The target is kinesin light chain from Polyplosphaeria fusca.

Target sequence: MVFSRQGKYEEAEAMHRRSLGGYEKVLGAEHPDTLTSMGNLALSLNRQKRRDEAMELEKRVLSLKKRVFGNEHPETLTAMNSLAYTLRSQNENQEALFLMRTC

Starting binder sequence: SEQEEFEDIKKLLTQVKILKVARLKEESKNIPEAKELIKEAEKLIEELKKAKNSEELKKILKKLSEVVMKIEDLIYKYKNQ

In silico complex, binder last:
Amino acid sequence: MVFSRQGKYEEAEAMHRRSLGGYEKVLGAEHPDTLTSMGNLALSLNRQKRRDEAMELEKRVLSLKKRVFGNEHPETLTAMNSLAYTLRSQNENQEALFLMRTC
Amino acid sequence: SEQEEFEDIKKLLTQVKILKVARLKEESKNIPEAKELIKEAEKLIEELKKAKNSEELKKILKKLSEVVMKIEDLIYKYKNQ
């Protein structure tokens, strides 16, 4: 059987969703392993160009990390950077035009 | 059933951790401080395989998570030196 690149990404996503479910059940939604698993799922969605879905997961990861670690913790700052990168990739032209006008 | 669900979750999370630790072992092969932590992580993976119920699985996963984070911290320090 010959796998397409998209088929490989979809299989990785399915694995990450199953892993997230397992971690949530065993360790809870706020455990670091659960949060890492959410991030892996978001990365998988980004590779499939499903950036709206990835952004939604990254917002959830950030919200949970703010609650668990606080706003200035390195884990939280890393999550902020991940979300900013995803947002930038999705809205580059519109954001660039806006920034040019304000600066 | 609940027992079938437990076995499925145990197998899945064990496989996730096997892959994670293998990656960390390769990334840390030139970091002497990581060798003992890798051995501890590998031992905990063997304990995951033998877990009999959700409470044991949870306890072992928490210990393994702590060891993995220590290894990741060492790798980060070495890459930024």
């Amino acid at each position: 059987m010959v796998f397409s690149r998209q088929g490989k990404y979809e299989e990785a996503e399915a694995m990450h969703r199953r892993s997230l479910g397992g971690y949530e059940k065993v360790l809870g939604a706020e455990h670091p392993d659960t949060l890492t698993s959410m991030g892996n799922l978001a990365l998988s969605l980004n590779r499939q160009k499903r950036r709206d879905e990835a952004m939604e997961l990254e917002k959830r990861v950030l919200s949970l990390k703010k609650r668990v670690f606080g706003n200035e913790h390195p884990e939280t700052l890393t999550a902020m950077n991940s979300l900013a990168y995803t947002l930038r990739s999705q809205n580059e032209n519109q954001e660039a035009l806006f920034l040019m006008r304000t600066c | 059933s609940e027992q079938e669900e437990f076995e499925d979750i145990k197998k899945l999370l064990t496989q996730v951790k096997i892959l994670k630790v293998a990656r960390l072992k390769e990334e840390s092969k030139n970091i002497p401080e990581a060798k003992e932590l890798i051995k501890e992580a590998e031992k905990l993976i063997e304990e995951l395989k033998k877990a009999k119920n959700s409470e044991e699985l949870k306890k072992i996963l928490k210990k393994l998570s702590e060891v993995v984070m220590k290894i990741e911290d060492l790798i980060y320090k070495y890459k930024n030196q």

All structures and binding outcomes described here are computed predictions, not measurements.

In the first step, our calculations indicate that E72R is neutral toward complex formation. On binder helix 3, E72 has no lasting contact, whereas arginine forms a salt bridge with target E75, and binder M69 now meets target F69. The charges are complementary, but the baseline stays unchanged.

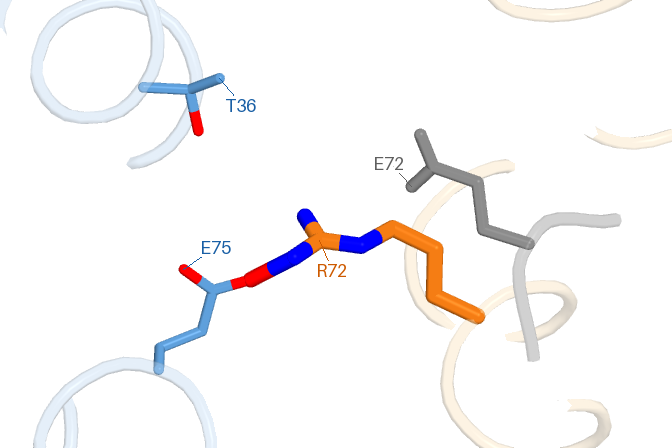
E72R near target T36 and E75, with the old side chain gray, the new one orange and target residues blue. These views use one predicted model apiece and draw its polar contacts as dashes; some don't hold up in repeat predictions, and the text doesn't count them.

The modeled complex suggests that L12T tightens binding. On helix 1, leucine rests against target M15 and R18, while threonine touches R18 and S19. Binder I9 also gains contact with target G22, and binder L13 with target S19, so the smaller side chain may let the helix settle closer. This variant becomes the baseline.

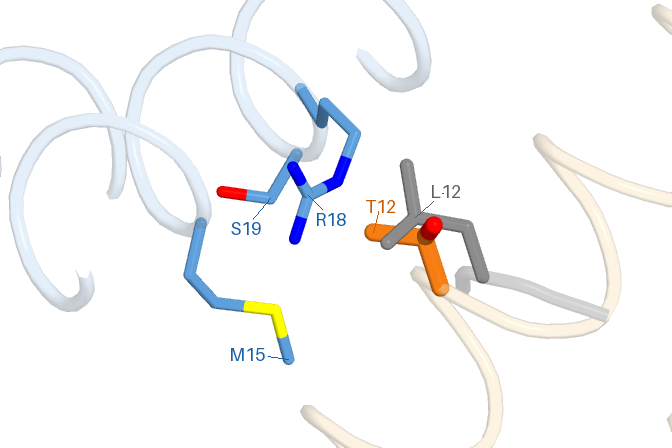
L12T beside target M15, R18 and S19.

Y76W would seem to leave predicted affinity where it was. Neither ring holds a persistent contact from this helix 3 position, although binder L57 now touches target V26. The substitution is not retained.

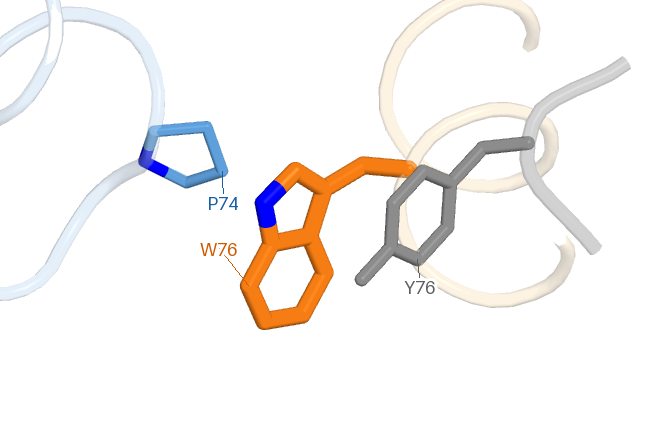
Y76W near target P74.

The D8E/V16A/S54F/K58N variant is expected to bind about as well as the baseline. On helix 1, position 8 loses its faint contact with target R18, and alanine, like valine, only grazes target S19 and Y23. On helix 3, F54 lies against target K25 and V26, and N58 replaces side-chain packing on V26 with a hydrogen bond to its backbone. The new contacts bring no net benefit, and none of these substitutions is kept.

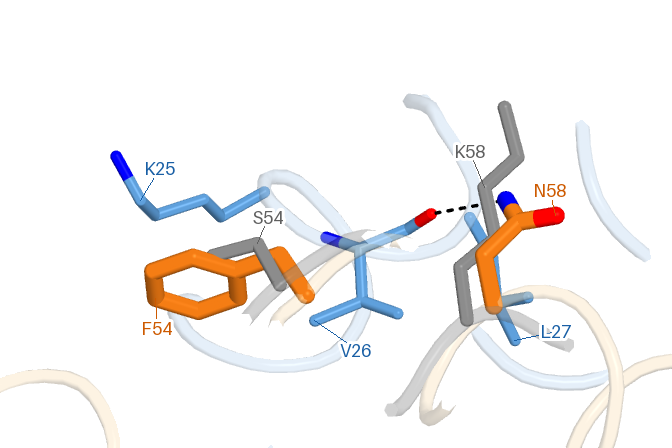
K58N and S54F beside target K25, V26 and L27.

E5W is a predicted loss for binding. Near the start of helix 1, glutamate forms a salt bridge with target K25. Tryptophan can lie against that lysine but cannot complement its charge, and its bulk may also fit poorly. The baseline keeps E5.

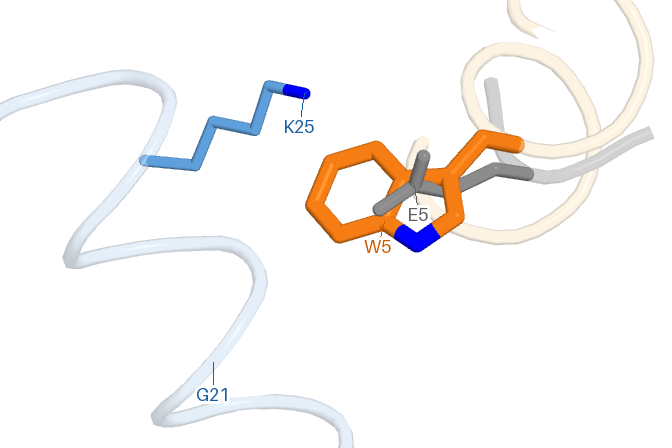
E5W near target G21 and K25.

When V16D/K20R is modeled, the complex is stabilized. Where valine made only slight contact, D16 sits against target Y23 and hydrogen-bonds to it, as suits a carboxylate beside a tyrosine hydroxyl. R20 forms a salt bridge with target D33, whereas lysine had no consistent partner. Binder I9 loses contact with target G22. Either substitution could account for the gain, and both enter the baseline.

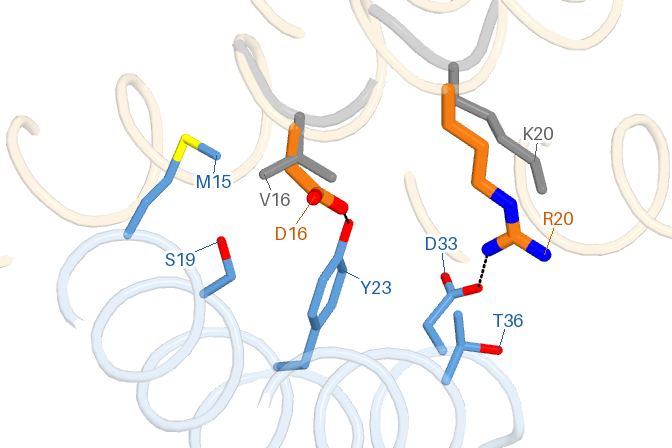
V16D and K20R with target M15, S19, Y23, D33 and T36.

Calculations indicate that L13S/K17V strongly disfavors complex formation. In the baseline, L13 covers target S19, G22 and Y23, while K17 lies along Y23 and pairs with target D33. The variant cannot be placed reliably on the target, so its contacts are unknown. Removing both a hydrophobic side chain and a charge pair is the likely cause, and the baseline stands.

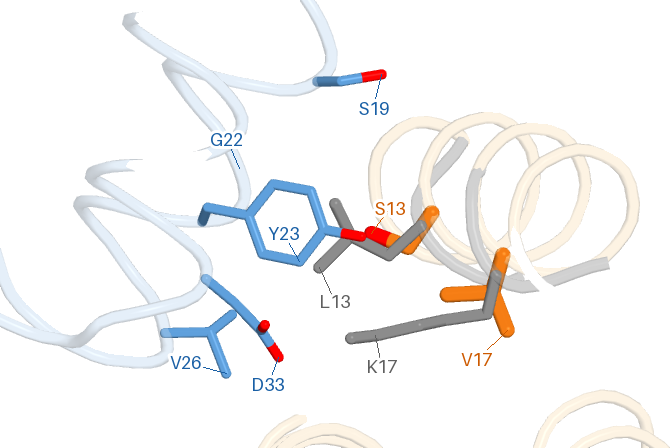
L13S and K17V with target S19, G22, Y23, V26 and D33.

The model suggests that K17Q/Y76W does not appreciably change binding. Q17 gives up lysine's packing on target Y23 and salt bridge to D33, and instead hydrogen-bonds to Y23. W76 lacks the contact that tyrosine makes with target P74 in this baseline, and binder M69 leaves target P32. The charge at position 17 thus appears dispensable when a polar contact replaces it. Neither substitution is retained.

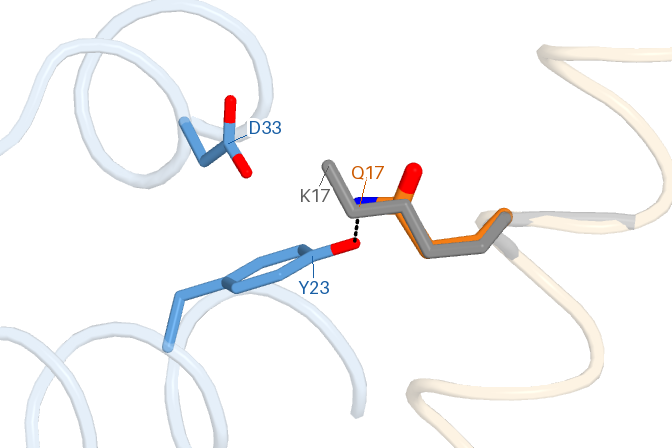
K17Q beside target Y23 and D33.

K79R appears to leave computed affinity about the same. Neither basic side chain engages the target from the end of helix 3, and the baseline keeps lysine.

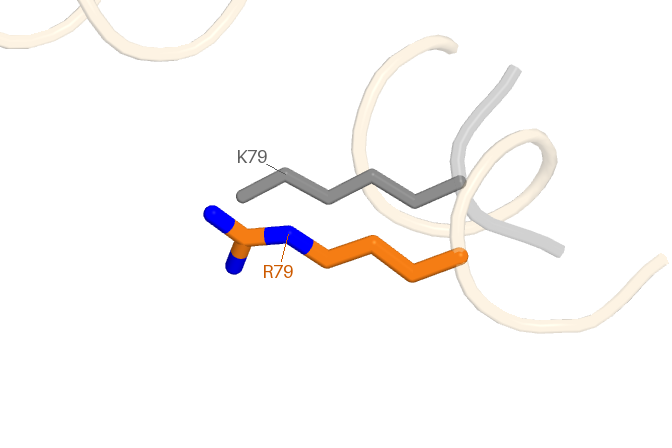
K79R, with no target residue close enough to be drawn.

The M69L/E72R/D73A/Y76W variant is predicted to bind more tightly than the baseline. Binder M69 touches only target P32, whereas L69 also reaches target F69 and E75. R72 turns a like-charge approach to target E75 into a salt bridge, though it lies near the positive target K65. W76 extends the contact with target P74 to L77, and A73 remains out of contact. On helix 1, R20 adds packing on target Y23 and hydrogen bonds to S37 and the D33 backbone, while T12 loses target S19.

E72R and Y76W were each neutral alone on earlier baselines, making leucine's fit against proline and phenylalanine a plausible contributor, but M69L is not isolated. The whole set enters the baseline.

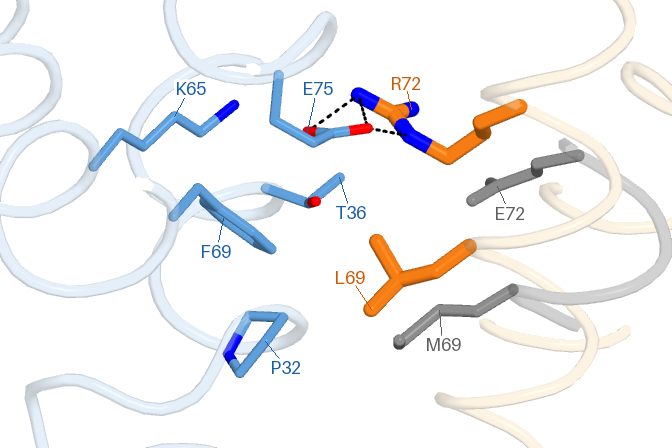
M69L and E72R with target P32, T36, K65, F69 and E75.

E5A/L13S/R20H/K58N is a large predicted loss for binding, with no dependable binding mode. The substitutions remove the side chains that pair with target K25, cover S19, G22 and Y23, bond to D33 and S37, and rest on V26, respectively. L13S also featured in the earlier large loss, which casts suspicion on it without separating its effect. The set is discarded.

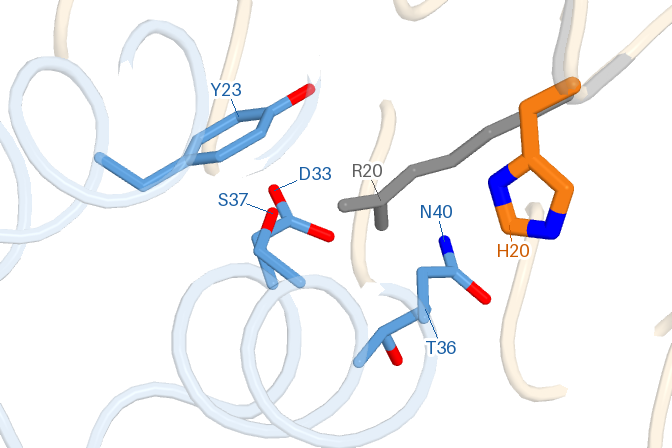
R20H, laid onto the baseline pose, with target Y23, D33, T36, S37 and N40.

Modeling K17R/L61V destabilizes the complex. R17 preserves lysine's contacts with target Y23 and D33 and adds a hydrogen bond to Y23. On helix 3, V61 still touches target L27 and also meets Y23. Nearby, binder L13 loses target S19, and binder R20 trades its Y23 packing and D33 backbone bond for a hydrogen bond to Y23. The shorter valine or bulkier arginine may disturb the fit, but the contacts do not clearly explain the loss. The baseline is unchanged.

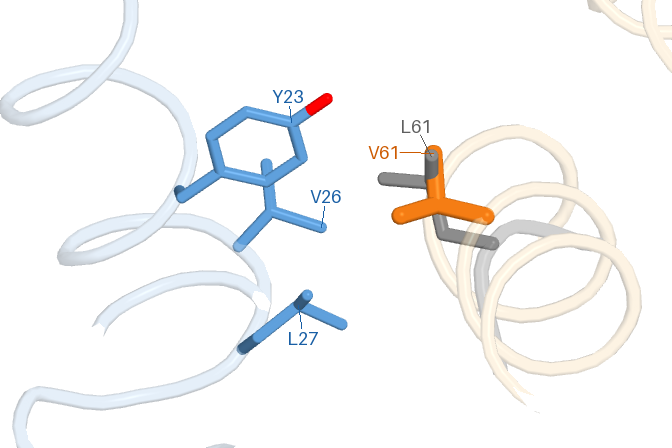
L61V beside target Y23, V26 and L27.

By our calculations, L61K strongly disfavors complex formation. The baseline leucine makes a hydrophobic contact with target L27, and the lysine variant finds no well-defined placement. Burying a charge against this nonpolar surface is probably costly. L61 is kept.

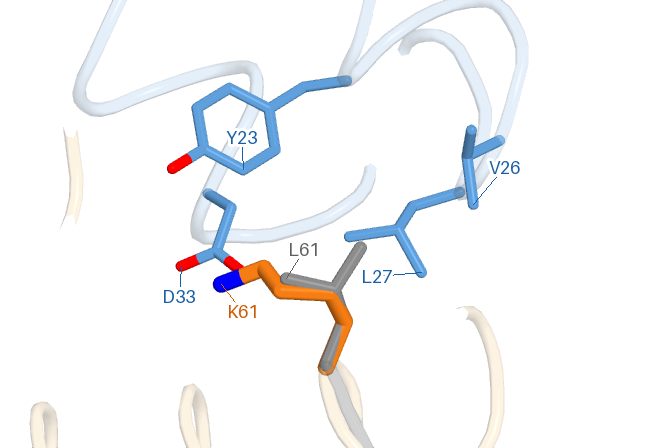
L61K, laid onto the baseline pose, with target Y23, V26, L27 and D33.

The modeled complex suggests that E5D/R20Y leaves binding essentially unchanged. The shorter D5 only brushes target K25. Y20 retains contact with target T36 but loses arginine's interactions with Y23, D33 and S37. New contacts from binder T12 to target S19 and binder R23 to target N40 may compensate. Since the K25 salt bridge can be spared here, the E5W penalty more likely reflects bulk or loss of negative charge. Neither substitution is carried forward.

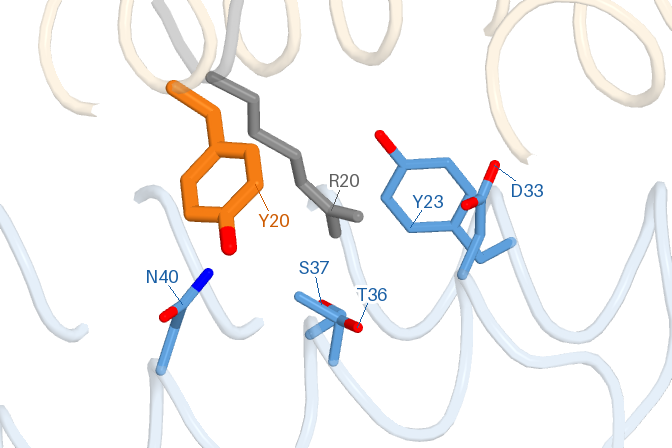
R20Y with target Y23, D33, T36, S37 and N40.

E5Y/L13A/D16G/K62A would seem to leave predicted affinity much lower, and no trustworthy complex emerges. In the baseline, these positions pair with target K25, cover S19, G22 and Y23, hydrogen-bond to Y23 and rest on L27, respectively. Glycine may also weaken helix 1. A smaller residue at position 13 again accompanies a large loss, though the other substitutions could contribute. The baseline stands.

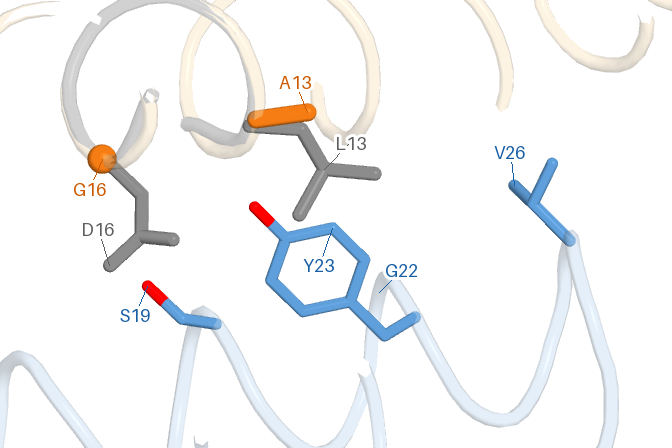
L13A and D16G, laid onto the baseline pose, with target S19, G22, Y23 and V26.

The R20K variant should, by prediction, bind about as well as the baseline. Lysine makes only marginal contact with target T36 and none of arginine's bonds to D33 and S37, while binder T12 regains target S19. Those bonds therefore seem to add little, which points to V16D as the likelier source of the V16D/K20R gain, although the background has since changed. R20 stays.

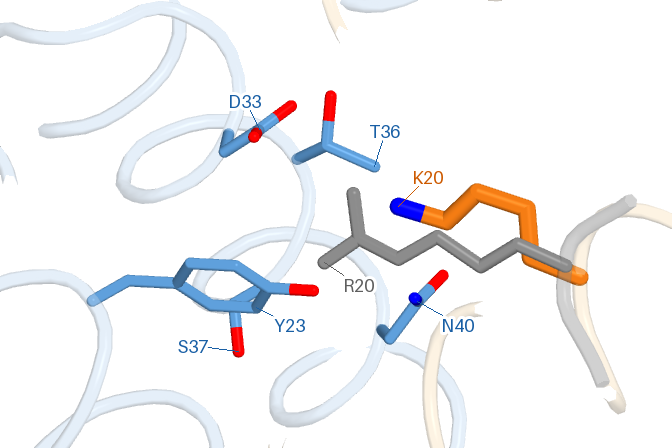
R20K with target Y23, D33, T36, S37 and N40.

D16E is computed to be binding-neutral. Glutamate preserves the packing on target S19 and Y23 and the hydrogen bond to Y23, suggesting that a carboxylate of either length serves. Binder R20 loses its Y23 packing and its hydrogen bonds to target S37 and the D33 backbone at no evident cost. The baseline keeps D16.

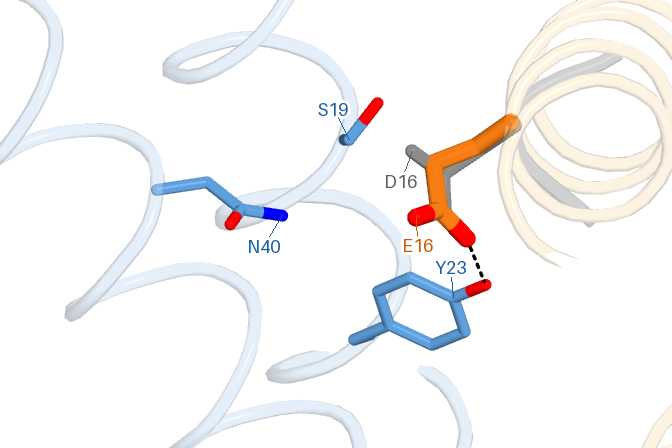
D16E beside target S19, Y23 and N40.

When W76Y is modeled, the complex is essentially unaffected. Tyrosine lies against target P74 and L77 just as tryptophan does, so the larger ring seems unnecessary to the earlier gain on helix 3. W76 is retained.

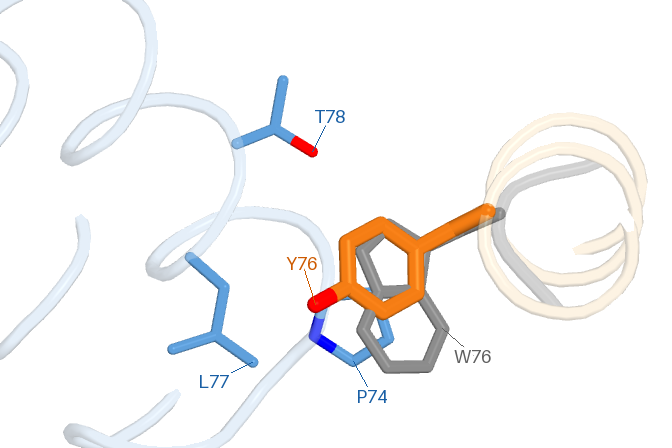
W76Y beside target P74, L77 and T78.

The best design overall is L12T/V16D/K20R/M69L/E72R/D73A/Y76W, which is predicted to bind far better than the starting design, with a confidently modeled interface.

Final binder sequence: SEQEEFEDIKKTLTQDKILRVARLKEESKNIPEAKELIKEAEKLIEELKKAKNSEELKKILKKLSEVVLKIRALIWKYKNQ

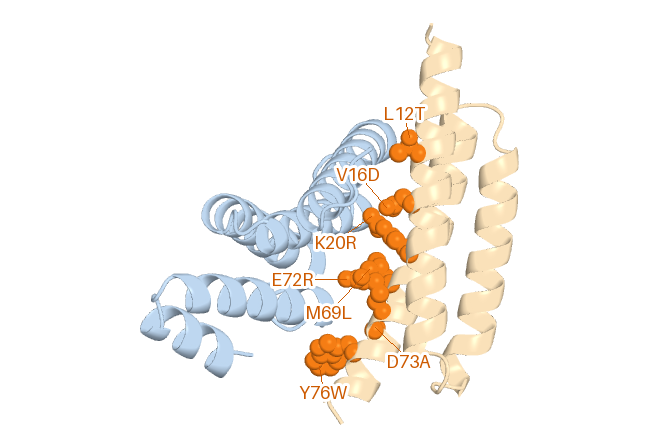
The final complex, with the target pale blue, the binder pale orange and side chains that differ from the start as orange spheres.

The predictions favor a binder that covers the target's S19–L27 stretch with well-fitted side chains. On helix 3, position 61 calls for a hydrophobic residue, preferably leucine, against target L27. On helix 1, they favor leucine at 13 over target G22 and Y23, although that position is never varied alone, along with threonine over leucine at 12 and a carboxylate at 16 that hydrogen-bonds to target Y23. An acidic residue at 5 suits target K25. The favored far end of helix 3 combines L69 against target P32 and F69, R72 opposite target E75, alanine at 73, and either tyrosine or tryptophan at 76.

Binder position 20 tolerates arginine, lysine or tyrosine, and 17 tolerates glutamine, so added salt bridges or hydrogen bonds do not by themselves imply better predicted binding. The models argue against lysine at 61, tryptophan at 5, the K17R/L61V pair, and combinations that shrink L13 to serine or alanine.